Client: The target is a YybH family protein from Pseudonocardiaceae: MTTIGAVSAPPDFLAILDRVAVALDAIVAGDPGPYAALWADIDDVTLYGAWGTTERGHERVTRTFTWVASRFSDGTMEPPEYTVVVVSGGLGLTVGVERGVARVDGGPLQPITLRVTHGFRLLDGRWWLTHRHADHPPVDQRTL

The starting nanobody is: EVQLVESGGGLVQAGGSLRLSCVASGITISNKIMAWYRQPPGNERDWVATIYGDITNYADSVKGRFTVSRDNAKNTLYLQMNSLEPEDTATYYCWDYRNNIWGQGTLVTVSS

In silico complex, binder last:
């Protein structure tokens, strides 16, 4: 379920965002499959992951998410909190925060907070993920 | 046409073992994420295991008891299930996430 308030976007794009929410929940439970299924099978997909991974191409991106999922267990994710949802032509962009909890490498349940940008392309009548950039938010230097 | 066909299910006593097979046709599974799911009677499908290359991962409820593997020459995915418990009773499915293709399932019944 996607909680994006009164954002105006095409129904088929909103449907892919609902699938993103389900897929992120699966990742933190250890299952990479639903998320990997959202990525376009093309060379110019990219991942700049929160654990420092840098990948280009469908094979590399999906292999890395398989590894990411293997580190998680017992997790749940809230629906992403979107601050930007923009669709223009065949391009989509979301910017938001992903929050949840999970065990990492079998450790204690710990909070997850990531700032995330996703890029999407409309290819052959269907929306696909083509870019993810995420970080663990640092302390805002202005508040120090 | 892409098809996945599961086999190897049956009735087994608690503590027993079974090996499930999923034969793929129309796709090559050697370099793809493949997964096993199970659907207990009256419940939704639950994730069991994933394999991609040399990376495997398991649901906590089966970790240590189940092993996913593949034979690339036979284009076949396996699930070795040891120390079976009555709670493992379910229809087991293999899944190809890329094409969103499910097999027809194979029933595993674990009796006390």
């Amino acid at each position: 379920m996607t909680t994006i308030g009164a954002v105006s976007a095409p129904p088929d794009f909103l449907a892919i965002l609902d699938r993103v929410a389900v897929a992120l929940d699966a990742i933190v439970a250890g299952d990479p499959g639903p998320y990997a299924a959202l990525w376009a099978d093309i060379d110019d997909v990219t991942l700049y992951g929160a654990w420092g991974t840098t990948e280009r191409g469908h094979e590399r991106v999906t292999r890395t998410f398989t590894w990411v999922a293997s580190r998680f267990s017992d997790g749940t994710m809230e629906p992403p909190e979107y601050t930007v949802v923009v669709v223009s032509g065949g391009l989509g962009l979301t910017v938001g925060v992903e929050r949840g909890v999970a065990r990492v490498d079998g450790g204690p349940l710990q909070p997850i907070t990531l700032r995330v940008t996703h890029g999407f392309r409309l290819l052959d009548g269907r929306w696909w993920l083509t870019h993810r950039h995420a970080d663990h938010p640092p302390v805002d230097q202005r508040t120090l | 046409e892409v098809q996945l066909v599961e086999s190897g299910g049956g009735l087994v006593q608690a503590g027993g073992s079974l090996r499930l097979s999923c034969v793929a046709s129309g796709i090559t599974i050697s370099n793809k994420i493949m997964a096993w799911y199970r659907q207990p009677p009256g419940n939704e499908r639950d994730w069991v295991a994933t394999i991609y290359g040399d990376i495997t991962n398991y649901a906590d409820s089966v970790k240590g008891r189940f092993t996913v593997s593949r034979d690339n020459a036979k284009n076949t995915l396996y699930l070795q299930m040891n120390s079976l418990e009555p709670e493992d009773t379910a229809t087991y499915y293999c899944w190809d996430y890329r094409n969103n293709i499910w097999g027809q399932g194979t029933l595993v019944t674990v009796s006390s």

Consultant: Every structure and effect on binding here is a computed prediction, presumably a reasonable guess, but not a measurement.

Client: Numbering each chain sequentially, what does tyrosine in place of the binder's Ile55, in CDR2, do?

Consultant: It is predicted to weaken binding. Neither version has a reliable placement on the target, so contacts cannot explain why. The starting nanobody remains the template, the best design so far, on which each trial builds.

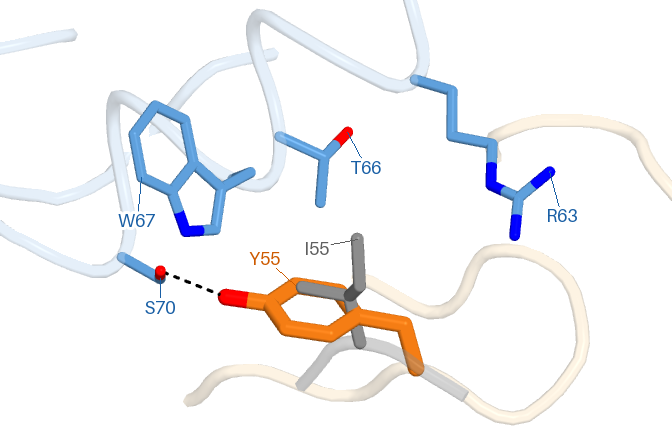
Tyrosine in place of Ile55, with the old side chain gray, the new one orange, and target Arg63, Thr66, Trp67 and Ser70 blue. These views use one predicted model apiece and draw its polar contacts as dashes; a bond that most other predictions lack is treated as absent in the text.

Client: What about leucine in place of Thr50 with asparagine in place of Ile55, both in CDR2?

Consultant: The pair is predicted to be damaging and is dropped. The binder's position is still uncertain, and neither substitution can be singled out.

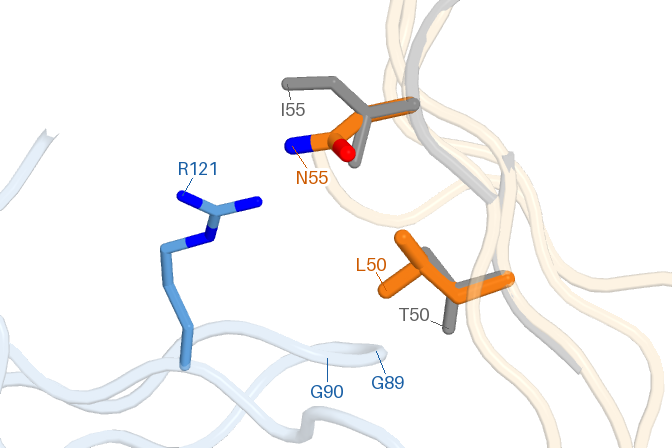
Leucine in place of Thr50 and asparagine in place of Ile55, overlaid near target Gly89, Gly90 and Arg121.

Client: And tryptophan in place of Thr50, alone?

Consultant: This is also predicted to weaken binding, so Thr50 stays. The side chain is much bulkier, but there is no dependable complex in which to judge its fit.

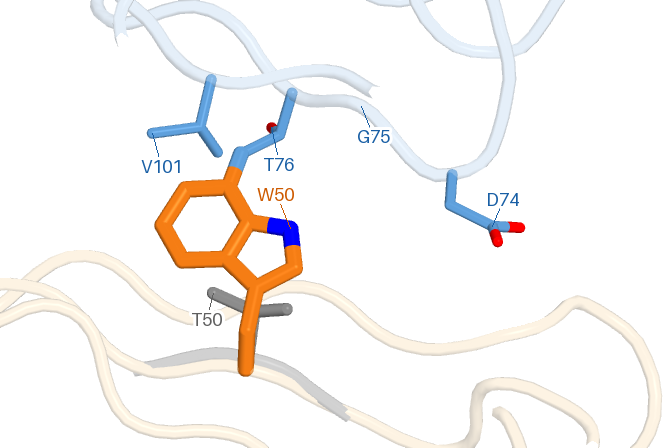
Tryptophan in place of Thr50, overlaid near target Asp74, Gly75, Thr76 and Val101.

Client: In CDR3, how does histidine in place of Arg98 fare?

Consultant: It is predicted to be damaging, and the template is unchanged. Histidine is shorter and mostly uncharged, though with the docking unresolved I cannot tie the result to a contact.

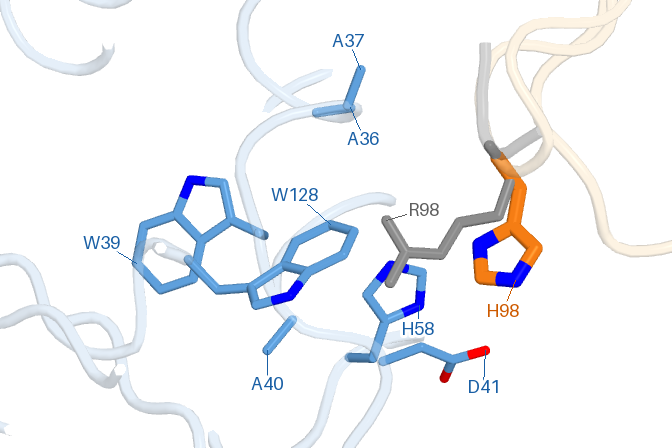
Histidine in place of Arg98, with target residues including Ala36, Ala37, Asp41 and His58.

Client: What happens with phenylalanine in place of Gly53, in CDR2?

Consultant: That is predicted to strengthen binding. The nanobody now takes a well-defined position, with Phe53 lying against target Glu59 and Arg63. The ring may offer a surface for the hydrocarbon portions of those charged side chains. This design becomes the template.

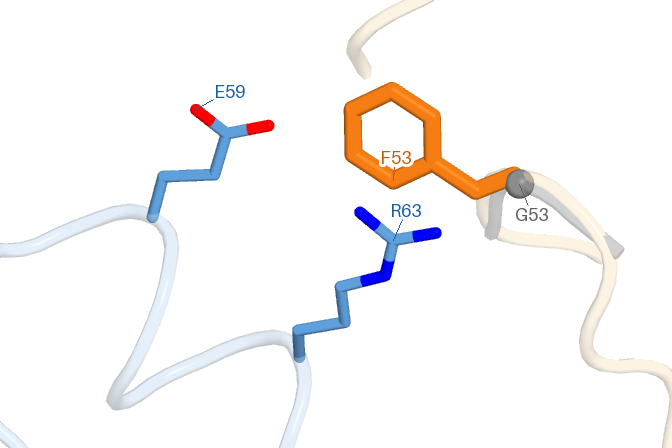
Phenylalanine in place of Gly53, with target Glu59 and Arg63.

Client: How about tryptophan in place of Ile33, in CDR1?

Consultant: It is predicted to be severely damaging. Ile33 only grazes target Ala36, Thr62 and Thr66, yet with tryptophan the binder loses its clear placement. Light contact apparently need not mean room for a large ring. Ile33 is retained.

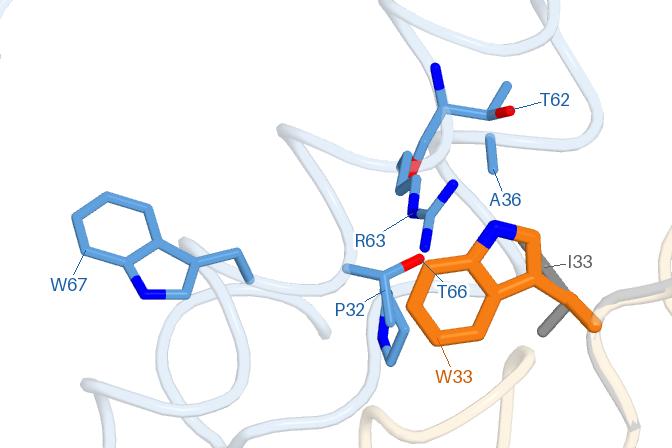
Tryptophan in place of Ile33, overlaid near target Pro32, Ala36, Thr62 and Thr66.

Client: What of glutamine in place of Thr50 together with arginine in place of Ile55?

Consultant: Together they are predicted to weaken binding greatly, and neither is kept. In the template, Thr50 rests on target Pro32, and Ile55 on target Thr66 and Trp67; the variant has no trustworthy docking. Longer polar side chains may suit these packing sites poorly, but the trial does not separate their effects.

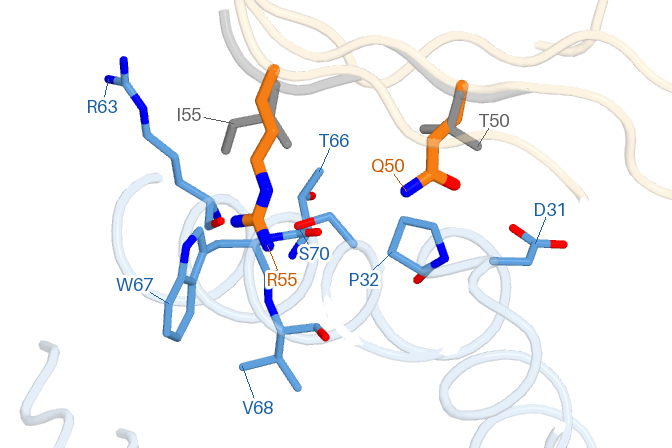
Glutamine in place of Thr50 and arginine in place of Ile55, overlaid near target Pro32, Thr66 and Trp67.

Client: And aspartate in place of Tyr52, in CDR2?

Consultant: This substitution is predicted to be advantageous. Tyr52 hydrogen-bonds to target Thr62 and lies against Thr62, Arg63 and Thr66. Asp52 still touches the latter two and hydrogen-bonds to Thr66 instead. A small acid plausibly suits the neighborhood of positive Arg63. It enters the template, even though binder Arg98 loses its packing against target Asp41.

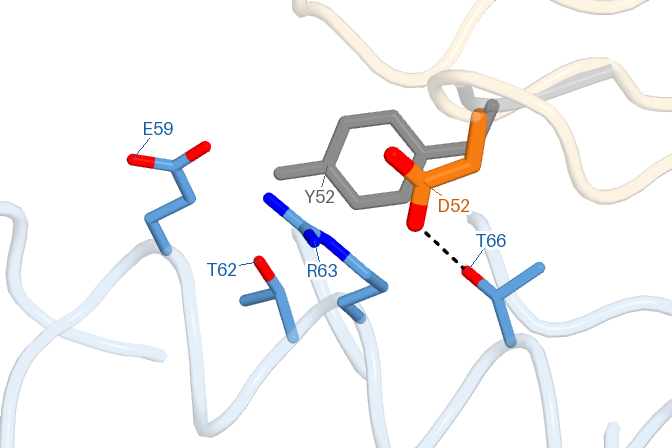
Aspartate in place of Tyr52, with target Glu59, Thr62, Arg63 and Thr66.

Client: In CDR1, what comes of glycine in place of Asn31 plus leucine in place of Ile33?

Consultant: The combination is predicted to strengthen binding. Asn31 has no consistent partner, whereas the Gly31 backbone hydrogen-bonds to target Arg63. Leu33 settles against target Pro32, replacing isoleucine's glancing contacts, and binder Tyr97 gains hydrogen bonds to target His58 and Thr62. Glycine's flexibility, leucine's different branching, or both may help seat the loops. Both are carried forward.

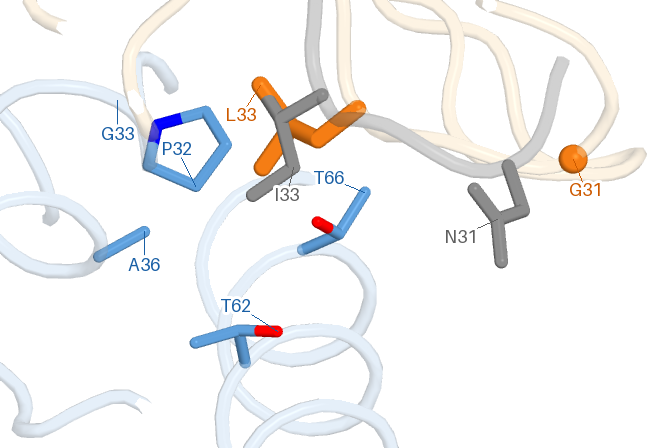
Glycine in place of Asn31 and leucine in place of Ile33, with target Pro32, Ala36, Thr62 and Thr66.

Client: What does glycine in place of Phe53, restoring the original residue, do?

Consultant: The reversal is predicted to be advantageous and gives the new template. Phe53 leans on target Arg63 while glycine hardly reaches it, so these contacts do not explain the gain. Perhaps, with binder positions 31, 33 and 52 changed, the ring is no longer useful. A residue's value can depend on its neighbors.

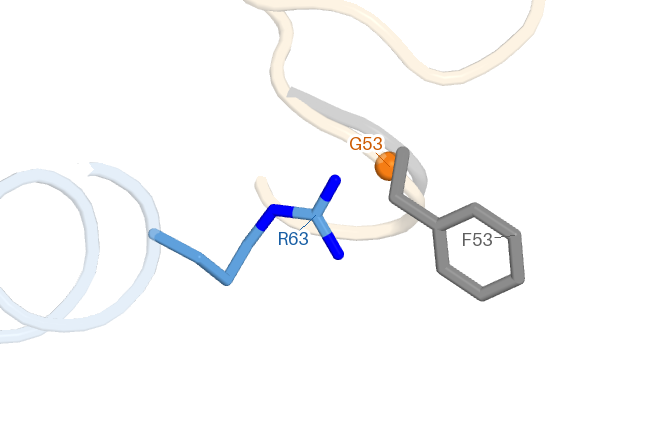
Glycine in place of Phe53, with target Arg63.

Client: How does leucine in place of Asp52 compare?

Consultant: It is predicted to weaken binding sharply. In this template, Asp52 forms a salt bridge with target Arg63 and a hydrogen bond to Thr66. Leucine touches both, and Thr62 too, but can make neither polar interaction. The hydrogen bonds from binder Gly31 to target Arg63 and binder Tyr97 to target His58 also vanish. Packing alone seems a poor replacement, so Asp52 stays.

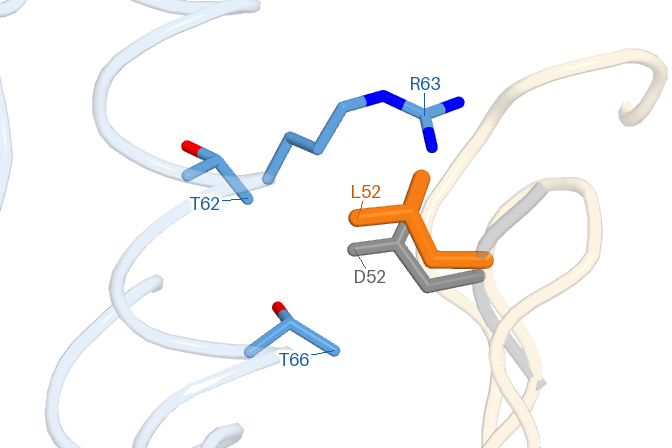
Leucine in place of Asp52, with target Thr62, Arg63 and Thr66.

Client: And aspartate in place of Gly31, combined with tyrosine in place of Asp52?

Consultant: This trial is predicted to be very damaging, leaving the template as it is. Asp31 finds no lasting contact, and the backbone bond to target Arg63 is gone. Tyr52 recovers its hydrogen bond to target Thr62 but gives up the salt bridge and the bond to Thr66. Losing polar links to Arg63 is a likely cause, though each substitution's share is unknown.

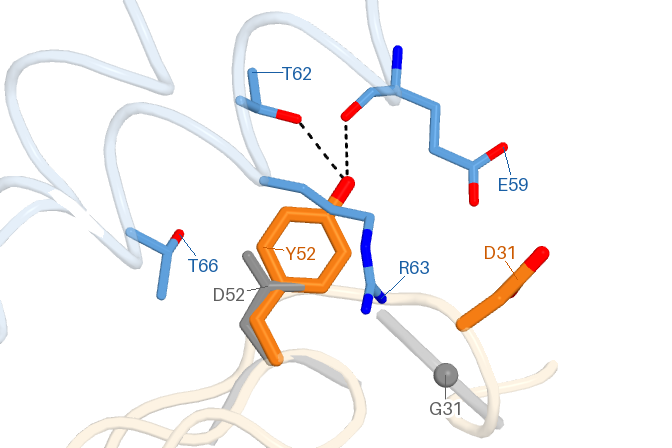
Aspartate in place of Gly31 and tyrosine in place of Asp52, with target Glu59, Thr62, Arg63 and Thr66.

Client: What about glutamine in place of Arg98?

Consultant: Glutamine is predicted to weaken binding. Arg98 now makes a salt bridge with target Asp41 and a hydrogen bond to His58, whereas the shorter, neutral glutamine only brushes them. Both reach and charge probably count, and the template keeps arginine.

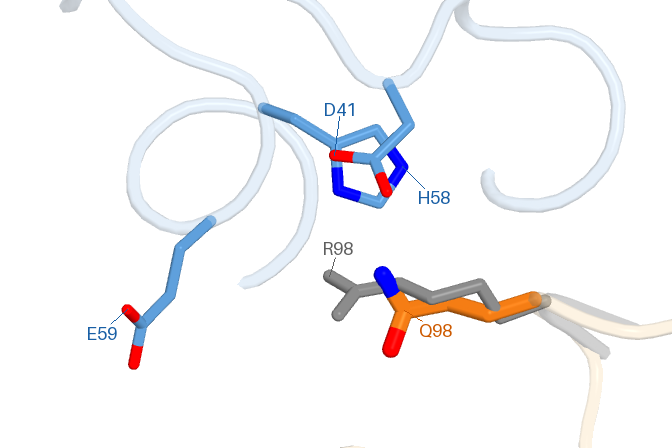
Glutamine in place of Arg98, with target Asp41, His58 and Glu59.

Client: In CDR2, what follows from lysine in place of Asn57?

Consultant: It is predicted to be highly damaging and is set aside. Asn57 hydrogen-bonds to the backbone of target Gly30 and sits against Ser70. With lysine, no convincing arrangement emerges. A long, charged side chain may be unable to reproduce that close fit.

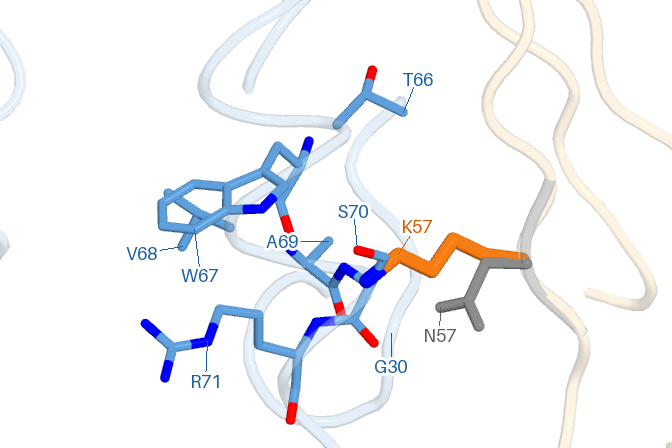
Lysine in place of Asn57, overlaid near target Gly30, Trp67, Ser70 and Arg71.

Client: How does aspartate in place of Leu33 turn out?

Consultant: It is predicted to weaken binding substantially. In this template, Leu33 only skims target Pro32, Ala36 and Thr66. Asp33 gains a hydrogen bond to target Thr62, but binder Tyr97 loses its bond to target His58 while picking up contact with target Gly33. Binder Asp60 also comes near the like charge of target Asp74. These wider changes may outweigh the new bond, and Leu33 remains.

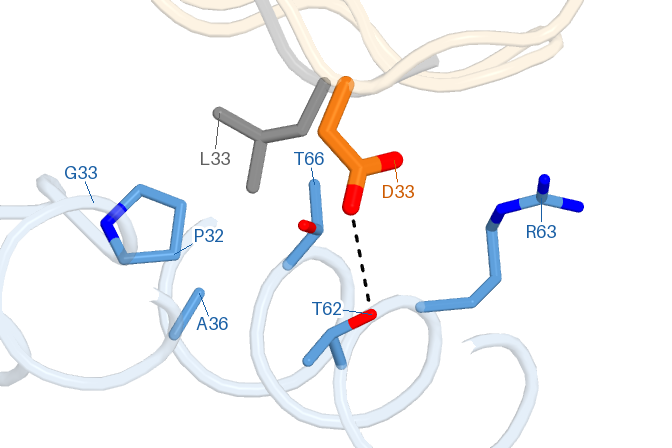
Aspartate in place of Leu33, with target Pro32, Gly33, Ala36 and Thr62.

Client: And glutamine in place of Asn57?

Consultant: That is predicted to be severely damaging, so Asn57 stays. Glutamine keeps the amide and adds just one methylene, yet the binder can no longer be placed reliably. Taken with lysine, this suggests that the contact with target Gly30 and Ser70 depends on side-chain length.

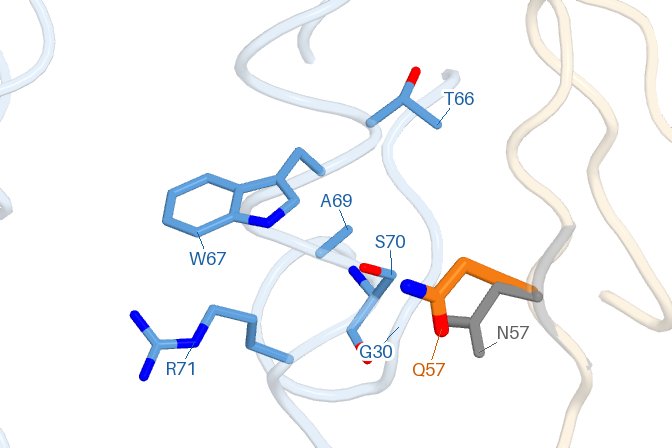
Glutamine in place of Asn57, overlaid near target Gly30, Trp67, Ala69 and Ser70.

Client: What does phenylalanine in place of Tyr97 do in CDR3?

Consultant: It is predicted to weaken binding greatly and is not adopted. Tyr97 lies over target Ala36 and Ala37 and hydrogen-bonds to His58. Phenylalanine lacks only the hydroxyl, but the binder docks differently, with the ring against target Ser73. The hydroxyl presumably helps fix the binder's orientation.

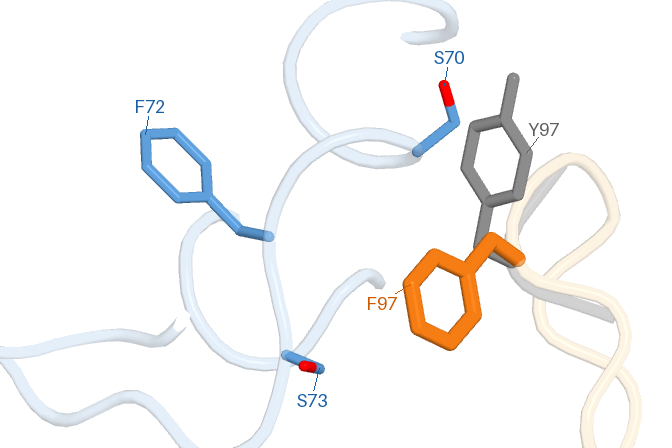
Phenylalanine in place of Tyr97, overlaid near target Ser70, Phe72 and Ser73.

Client: How about serine in place of Gly53?

Consultant: Serine is predicted to be tolerated, with binding essentially unchanged. It makes fuller contact with target Arg63 than glycine does, to no evident benefit, so the template keeps Gly53.

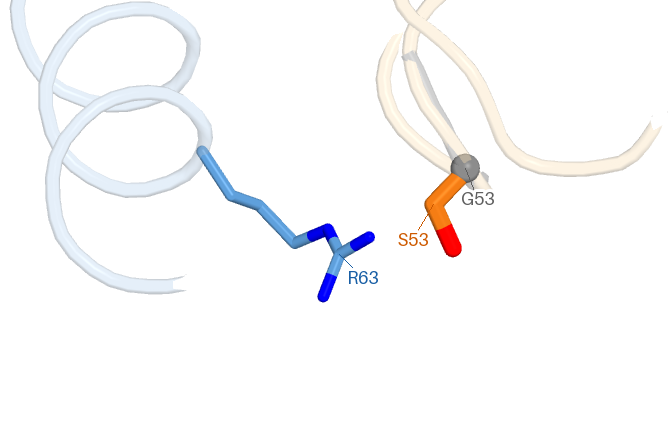
Serine in place of Gly53, with target Arg63.

Client: Which design is best overall?

Consultant: The one with glycine in place of Asn31, leucine in place of Ile33 and aspartate in place of Tyr52. Together these are predicted to strengthen binding greatly over the start, with a confidently modelled interface on a largely helical part of the target.

Its sequence is: EVQLVESGGGLVQAGGSLRLSCVASGITISGKLMAWYRQPPGNERDWVATIDGDITNYADSVKGRFTVSRDNAKNTLYLQMNSLEPEDTATYYCWDYRNNIWGQGTLVTVSS

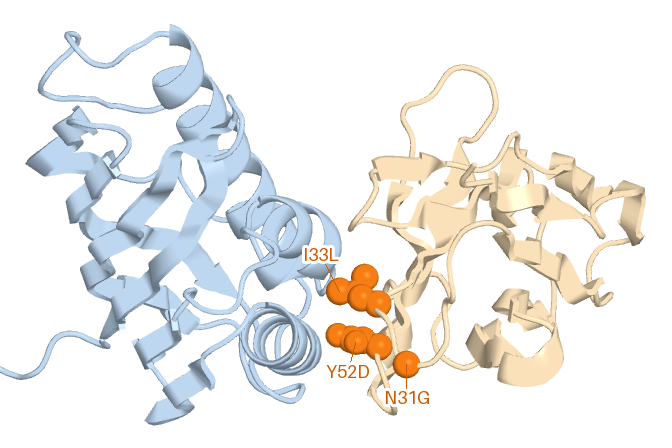
The whole final complex, with the target pale blue, the binder pale orange and the side chains that differ from the start as orange spheres.

Client: What does this target want from a binder?

Consultant: The predictions favor precisely placed polar groups. Aspartate at binder position 52 pairs with target Arg63 and Thr66, while glycine at 31 offers its backbone to Arg63. Asparagine at binder position 57 meets the backbone of target Gly30. In CDR3, tyrosine at 97 bonds to target His58, and arginine at 98 reaches target Asp41 and His58.

Around these, the predictions favor moderate sizes: binder Thr50 and Leu33 near target Pro32, and binder Ile55 against target Thr66 and Trp67. Glycine or serine suffices at 53 in this setting. Binder Tyr37, Trp47 and Trp95 contact the target stretch from Gly30 to Pro34, though no trial tests them.

The predictions argue against a bulky ring or an acid at 33, leucine or tyrosine at 52, a longer side chain at 57, and removing the hydroxyl at 97 or the arginine at 98. Above all, they favor keeping this polar network intact over adding an isolated contact.